# Shaping a minibinder for a hemerythrin-like protein

The target was a hemerythrin-like domain-containing protein from Bacillaceae. Its binding site lay mostly across helices, where nonpolar side chains sat among acidic and basic ones.

Target sequence: MAITGPALRHLDSHRSIHQGAYAEARDITDVMNRLFYDNRMEDCLKAANALVEYWETRVIAHADTEDEGFYKELLEKKPELTKEIHMFSRDHDLFRKIVADIKEEISEEEKVTKNMVNQFNALLIIKKHHNKGEEENLFTE

The starting design was an 81-residue minibinder that faced this site with its second and third helices.

Starting sequence: NKLLEEAVKLIEQHENTTDPDEKQKLIVDILIVIKKLRYQYEQIDTSGMSDEEFAEYRKVLRLFARVFQKYRREFLGDDDQ

Every structure and binding outcome described here came from prediction, and none was measured. Each mutant was compared with the template, meaning the best design up to that point. Residues belong to the binder unless identified as the target's.

## Along the second and third helices

The first mutant combined E42D and D51N. Glu42, on helix 2, formed a salt bridge with target Arg58 but lay near the like-charged target Glu24, while Asp51, on helix 3, had no regular partner. The pair was computed to be neutral and was not kept. The shorter Asp42 preserved both the bridge and the nearby repulsion, which may explain the tie, and Asn51 only grazed target Arg9.

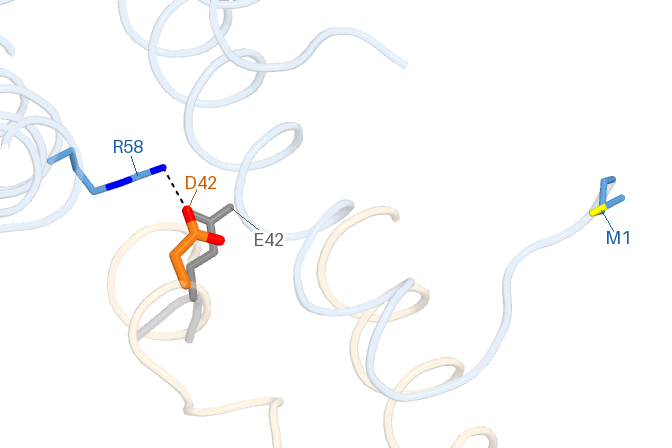
E42D near target Met1 and Arg58, with the old side chain in gray, the new one in orange and target residues in blue. Dashes in these pictures mark polar contacts in a single prediction; a bond that most other predictions lack is treated as absent in the text.

Next came S50A, in a loop clear of the target, and F68Y, at a helix 3 ring resting against target Asp27 and Ile28. This mutant was computed to be unfavorable. Ala50 made no contact, and Tyr68 stayed against Asp27 but lost Ile28. An added hydroxyl may have been a poor fit beside that nonpolar target residue.

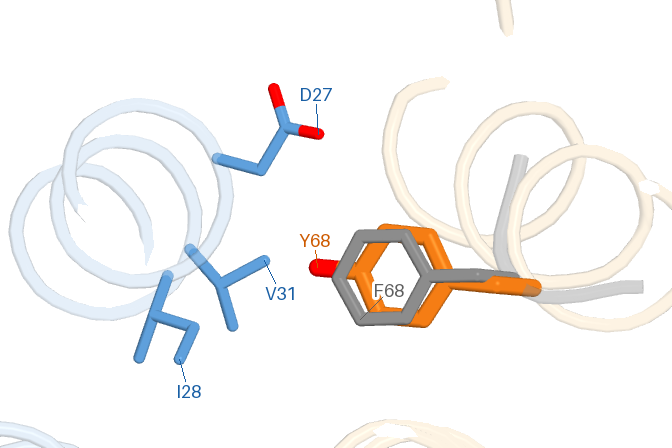
F68Y beside target Asp27, Ile28 and Val31.

F68S changed the same ring, together with K25N at a lysine that paired with target Glu42. The computed effect was unfavorable. Asn25 traded the salt bridge for a hydrogen bond to target Arg40 and contact with target Asp43, while Ser68 scarcely reached target Asp27. Val28, Leu31 and Gln69 also lost contacts, suggesting a wider loosening that a new bridge from binder Arg58 to target Asp12 did not offset.

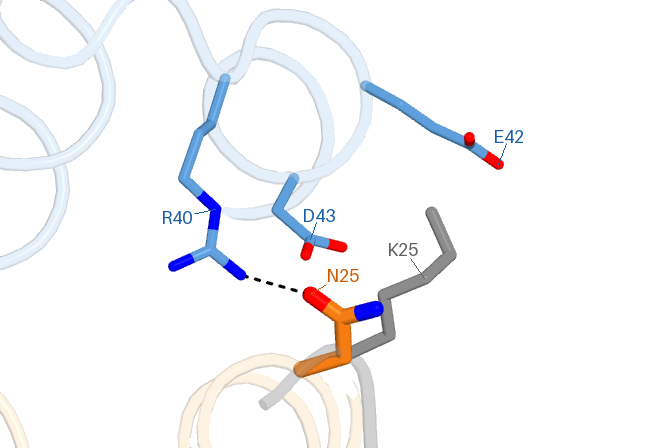
K25N among target Arg40, Glu42 and Asp43.

## Around target Arg58

Y39R was tried with E42D. Tyr39 lay against target Thr57 and Arg58 and hydrogen-bonded to the threonine's backbone, and Glu42 bridged to that same arginine. The prediction showed essentially no change, so the template stood. Asp42 held the bridge, whereas Arg39 merely brushed target Thr57. The tyrosine's contacts were apparently contributing little.

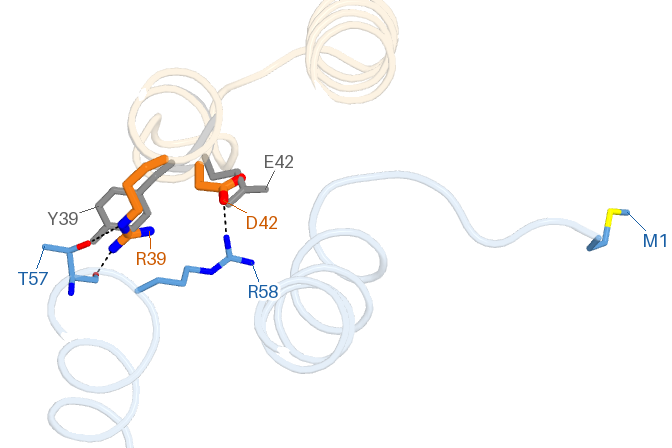
Y39R and E42D with target Met1, Thr57 and Arg58.

I34M and Q43E altered two helix 2 residues that had no lasting contact with the target. Together they were computed to be favorable, and this mutant became the template. Glu43 formed a salt bridge with target Arg58, while Met34 stayed off the interface. The added charge pair was the likeliest explanation, although the methionine could have helped within the binder.

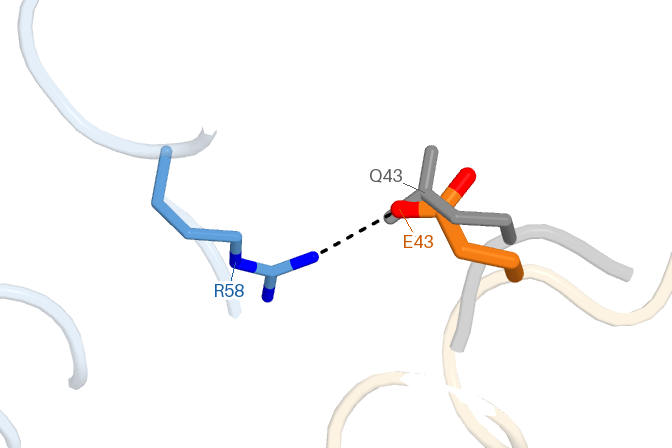
Q43E and target Arg58.

## The middle of the site and its surroundings

One mutant carried L31R and Q69S. Leu31 had leaned on target Val31, and Gln69 had hydrogen-bonded to target Asp27. The result was computed to be strongly unfavorable. The binder could no longer be placed reliably on the target, so its new contacts were unknown. Forcing a charged arginine into a nonpolar contact was a plausible cause, as was shortening the glutamine.

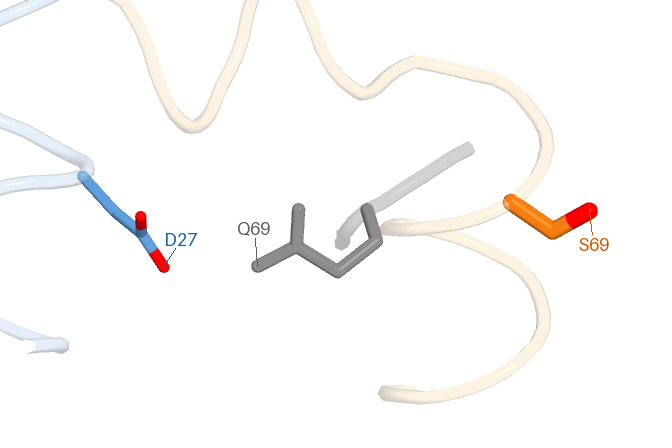
Q69S near target Asp27, with the mutant overlaid on the template's pose.

V28N replaced a valine touching target Leu35 and Asp43, and Q69N shortened the glutamine bonded to target Asp27. This pair, too, was computed to be highly unfavorable, with no trustworthy binding arrangement. A polar amide would be expected to suit the target's leucine poorly. Both this mutant and the previous one changed Gln69, however, so the nonpolar positions could not take the blame alone.

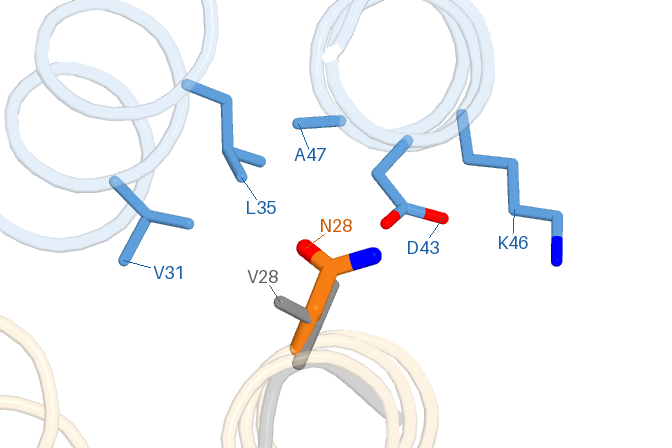
V28N with target Val31, Leu35, Asp43, Lys46 and Ala47.

E6K reversed a charge on helix 1, away from the interface, and D51P replaced an aspartate that just skimmed target Gly5. Computed binding stayed about level, and neither was retained. Lys6 and Pro51 made no persistent target contacts, consistent with both positions being peripheral in this template.

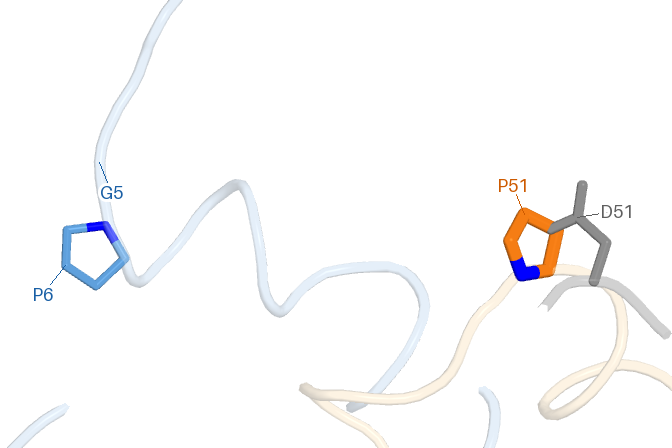
D51P near target Gly5 and Pro6.

R38F removed an arginine paired with target Glu24, while F54A removed a ring lying against target Arg9. The combination was computed to be neutral, leaving the template unchanged. Phe38 rested against Glu24 of the target, and Ala54 touched nothing. New contacts may have compensated, since Lys35 bridged to target Asp27 and Tyr39 reached target Glu24.

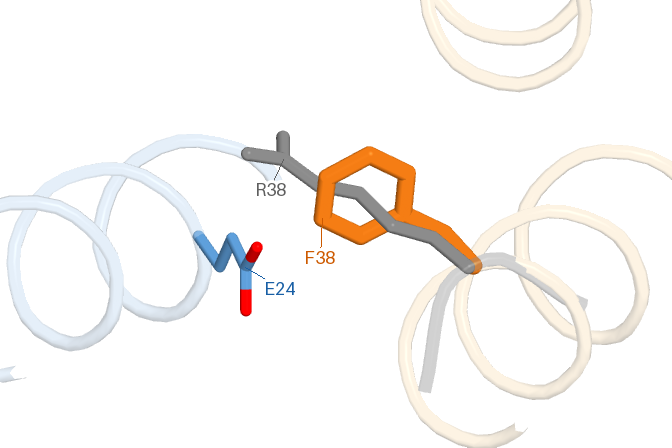
R38F beside target Glu24.

## Target Asp27, Ile28 and the binder's loop

F68H and Q69R changed neighbors on helix 3: the ring against target Asp27 and Ile28, and the glutamine bonded to that aspartate. They were computed to be markedly unfavorable. His68 kept the ring's contacts, but Arg69 found no partner, and Arg72 lost a hydrogen bond to the backbone of target Asp27. A more polar ring and the missing hydrogen bonds could both have contributed.

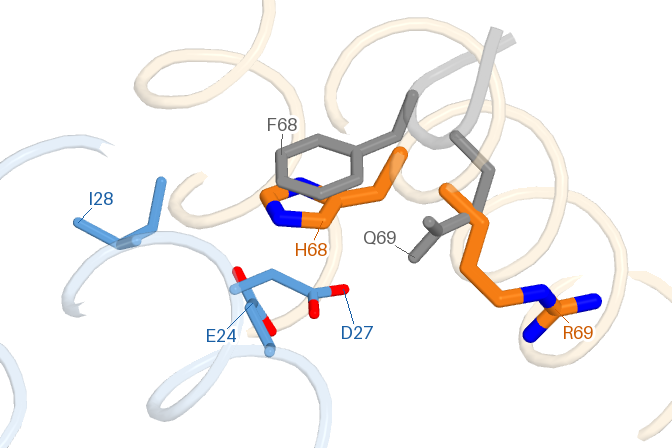
F68H and Q69R with target Glu24, Asp27 and Ile28.

R38N altered the arginine bridging to target Glu24, and F68S again took away the ring beside target Asp27 and Ile28. The prediction was unfavorable. Asn38 still hydrogen-bonded to the target glutamate, but Ser68 fell out of contact and Glu43 lost its salt bridge. Val28 and Leu31 lost contacts just as in the earlier serine mutant, hinting that Phe68 helped seat helix 2 as well.

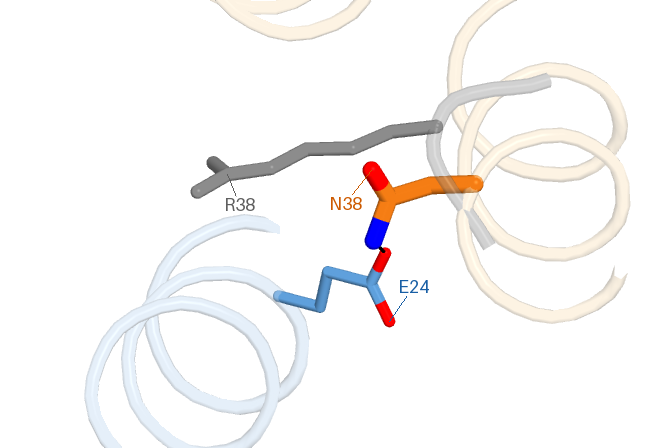
R38N next to target Glu24.

K36G and T46D followed. Lys36 had made only glancing contact with target Glu53, and the backbone of Thr46, in the loop, had hydrogen-bonded to target Arg9. The mutant was computed to be unfavorable. Gly36 touched nothing, and Asp46 lost the hydrogen bond, only grazing target Arg9, His10 and Ser13. That loss may have mattered, as may glycine's tendency to destabilize a helix.

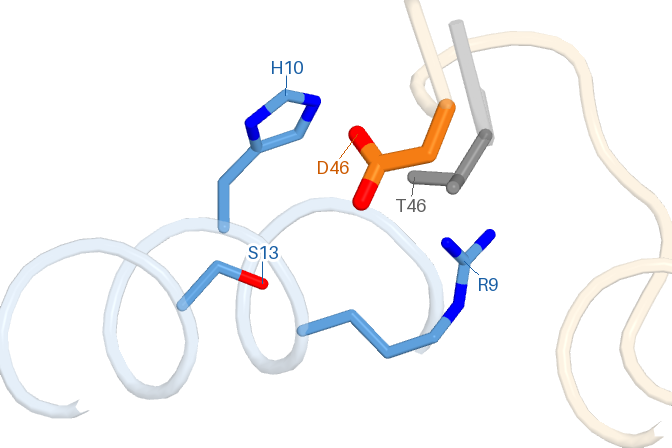
T46D near target Arg9, His10 and Ser13.

## Around target Tyr54

K35M replaced a lysine lying across target Glu24 and Ile28, and A65K changed a helix 3 alanine with no target partner. These replacements were computed to be favorable and were carried forward. Met35 nestled against target Ile28, Ala50 and Tyr54, while Lys65 remained free and Glu43 lost its bridge to target Arg58. An uncharged, flexible side chain probably suited this nonpolar patch better, though K35M was never tested alone.

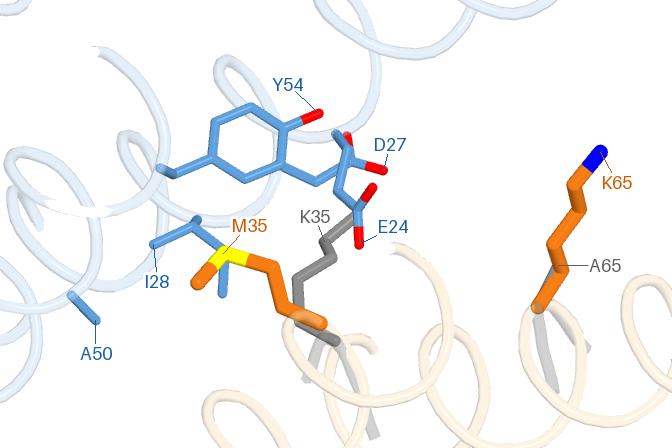
K35M and A65K with target Glu24, Asp27, Ile28, Ala50 and Tyr54.

M34Y changed a residue outside the interface, and Y39F removed the hydroxyl from the tyrosine that bonded to the backbone of target Thr57 and touched target Arg58. The computed outcome was favorable, making this the new template. Tyr34 had no target contact, but Phe39 settled among target Ala21, Glu53, Tyr54 and Arg58. Elsewhere, Leu31 moved from target Val31 to Ile28, Gln24 bonded to target Arg40, Glu42 escaped the repulsion of target Glu24, and Gln69 lost its hydrogen bond. The plain ring may have allowed a snugger fit, with Tyr34 possibly helping indirectly.

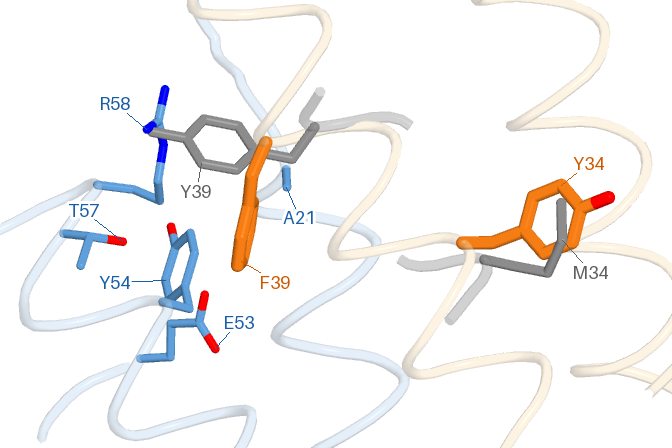
Y39F and M34Y with target Ala21, Glu53, Tyr54, Thr57 and Arg58.

## Aromatic contacts and the charged rim

D51N was then paired with F68Y. In this template Asp51 formed a salt bridge with target Arg9, and Phe68 touched target Glu24, Asp27 and Ile28. The pair was computed to be strongly unfavorable. Asn51 lost the bridge, Tyr68 lost target Glu24, and the recently gained contacts of Gln24 and Leu31 disappeared. Since both Tyr68 mutants fared poorly, the hydroxyl was a reasonable suspect, perhaps compounded here by the broken charge pair.

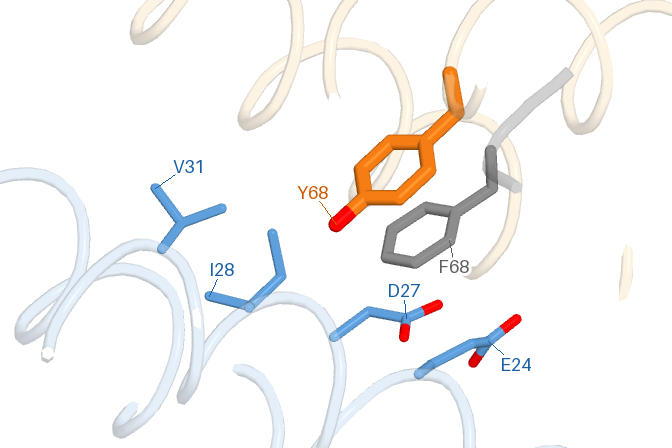
F68Y among target Glu24, Asp27, Ile28 and Val31.

F39R replaced the ring lodged by target Ala21, Glu53, Tyr54 and Arg58, while D51Q neutralized the partner of target Arg9. This was computed to be unfavorable. Arg39 hydrogen-bonded to target Thr57 and touched target Arg58 but gave up the rest, and Gln51 made no contact. Arginine had earlier stood in for tyrosine without evident cost, so both may have missed a fit available to phenylalanine. The lost salt bridge could also have counted.

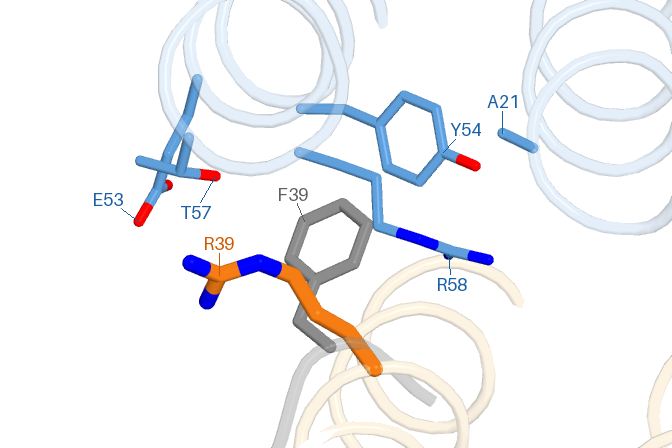
F39R with target Ala21, Glu53, Tyr54, Thr57 and Arg58.

D29T changed an aspartate bridging to target Lys46, and Y57F changed a tyrosine with no regular contact. They made little computed difference and were not adopted. Thr29 hydrogen-bonded to the same lysine, and Phe57 lightly brushed target Ile17. A neutral polar partner seemed adequate at this part of the rim.

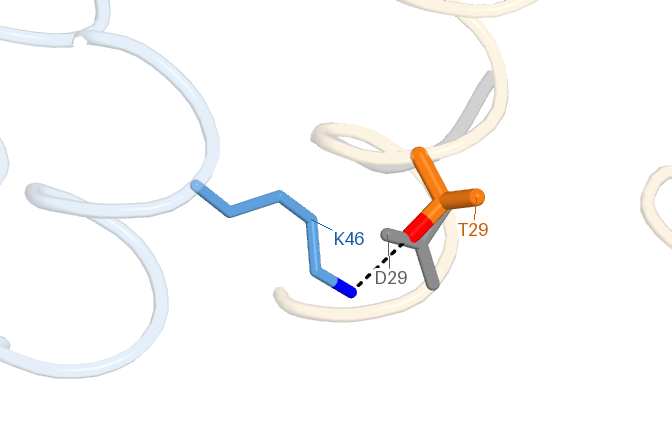
D29T beside target Lys46.

K36I and R72I put isoleucine in place of residues that formed salt bridges with target Glu53 and Asp27, respectively. The effect was computed to be very unfavorable. Ile36 lost contact, Ile72 touched the aspartate without balancing its charge, and Leu31, Met35 and Phe39 each lost some packing. These acidic spots probably favored basic partners, although the two costs could not be separated.

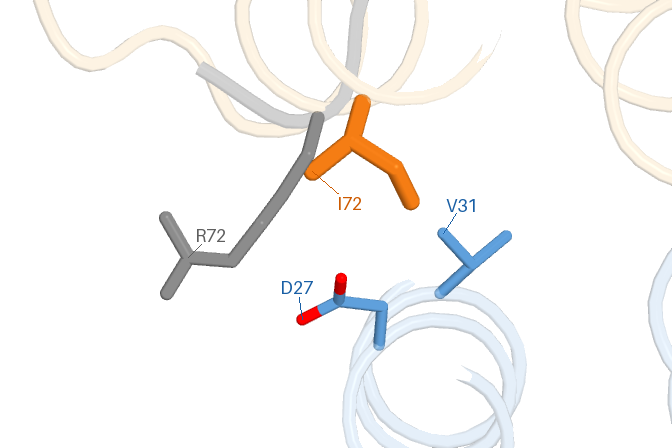
R72I near target Asp27 and Val31.

T46L altered the loop threonine, by now without a steady partner, and F75W enlarged a ring resting on target Val31, Arg34 and Leu35. The mutant was computed to be sharply unfavorable. Leu46 hardly reached target Ile17. Trp75 kept the ring's neighbors but lost a backbone hydrogen bond to target Arg34, and the binder shifted, costing Lys25, Leu31 and Ile32 contacts. The bulkier ring may have pushed the helices out of position.

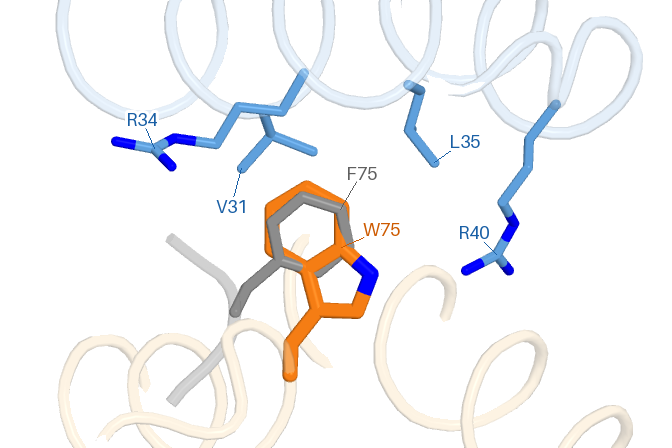
F75W with target Val31, Arg34, Leu35 and Arg40.

## The whole interface

The best design overall was the template established by M34Y and Y39F. It differed from the start by I34Y, K35M, Y39F, Q43E and A65K, and was computed to be far more favorable, with a confidently predicted interface in which Glu43 again bridged to target Arg58.

Final sequence: NKLLEEAVKLIEQHENTTDPDEKQKLIVDILIVYMKLRFQYEEIDTSGMSDEEFAEYRKVLRLFKRVFQKYRREFLGDDDQ

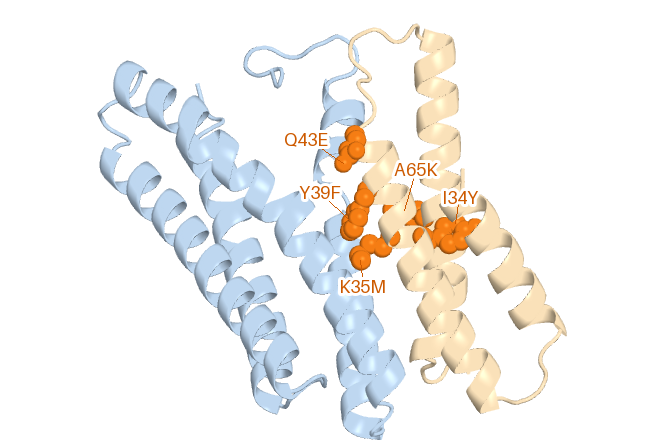
The final complex, with the target in pale blue, the binder in pale orange and side chains that differ from the start as orange spheres.

The predictions favored a nonpolar core. On helix 2, Val28, Leu31, Ile32 and Met35 covered target Leu35, Ile28, Ala50 and Tyr54, and Phe39 extended that surface to target Ala21. On helix 3, Phe68 lay by target Ile28, and Phe75 and Leu76 by target Val31 and Arg34. The leading design had phenylalanine at positions 39, 68 and 75.

Around that core, the predictions favored complementary charges: basic residues at 25, 36 and 72 for target Glu42, Glu53 and Asp27, and acidic ones at 42 and 43 for target Arg58 and perhaps at 51 for target Arg9. Position 29 tolerated a neutral hydrogen-bonding side chain. Tyr34 and Lys65 arrived in favorable mutants, but no target contact explained a role for them.

Because replacements came in pairs, each warning remained an inference. The predictions argued against polar residues at 28 and 31, tyrosine, histidine or serine at 68, tryptophan at 75, glycine or isoleucine at 36, and isoleucine at 72. They also favored leaving Gln69 alone, since every mutant that changed it fared far worse, even though its hydrogen bond was absent from the final model.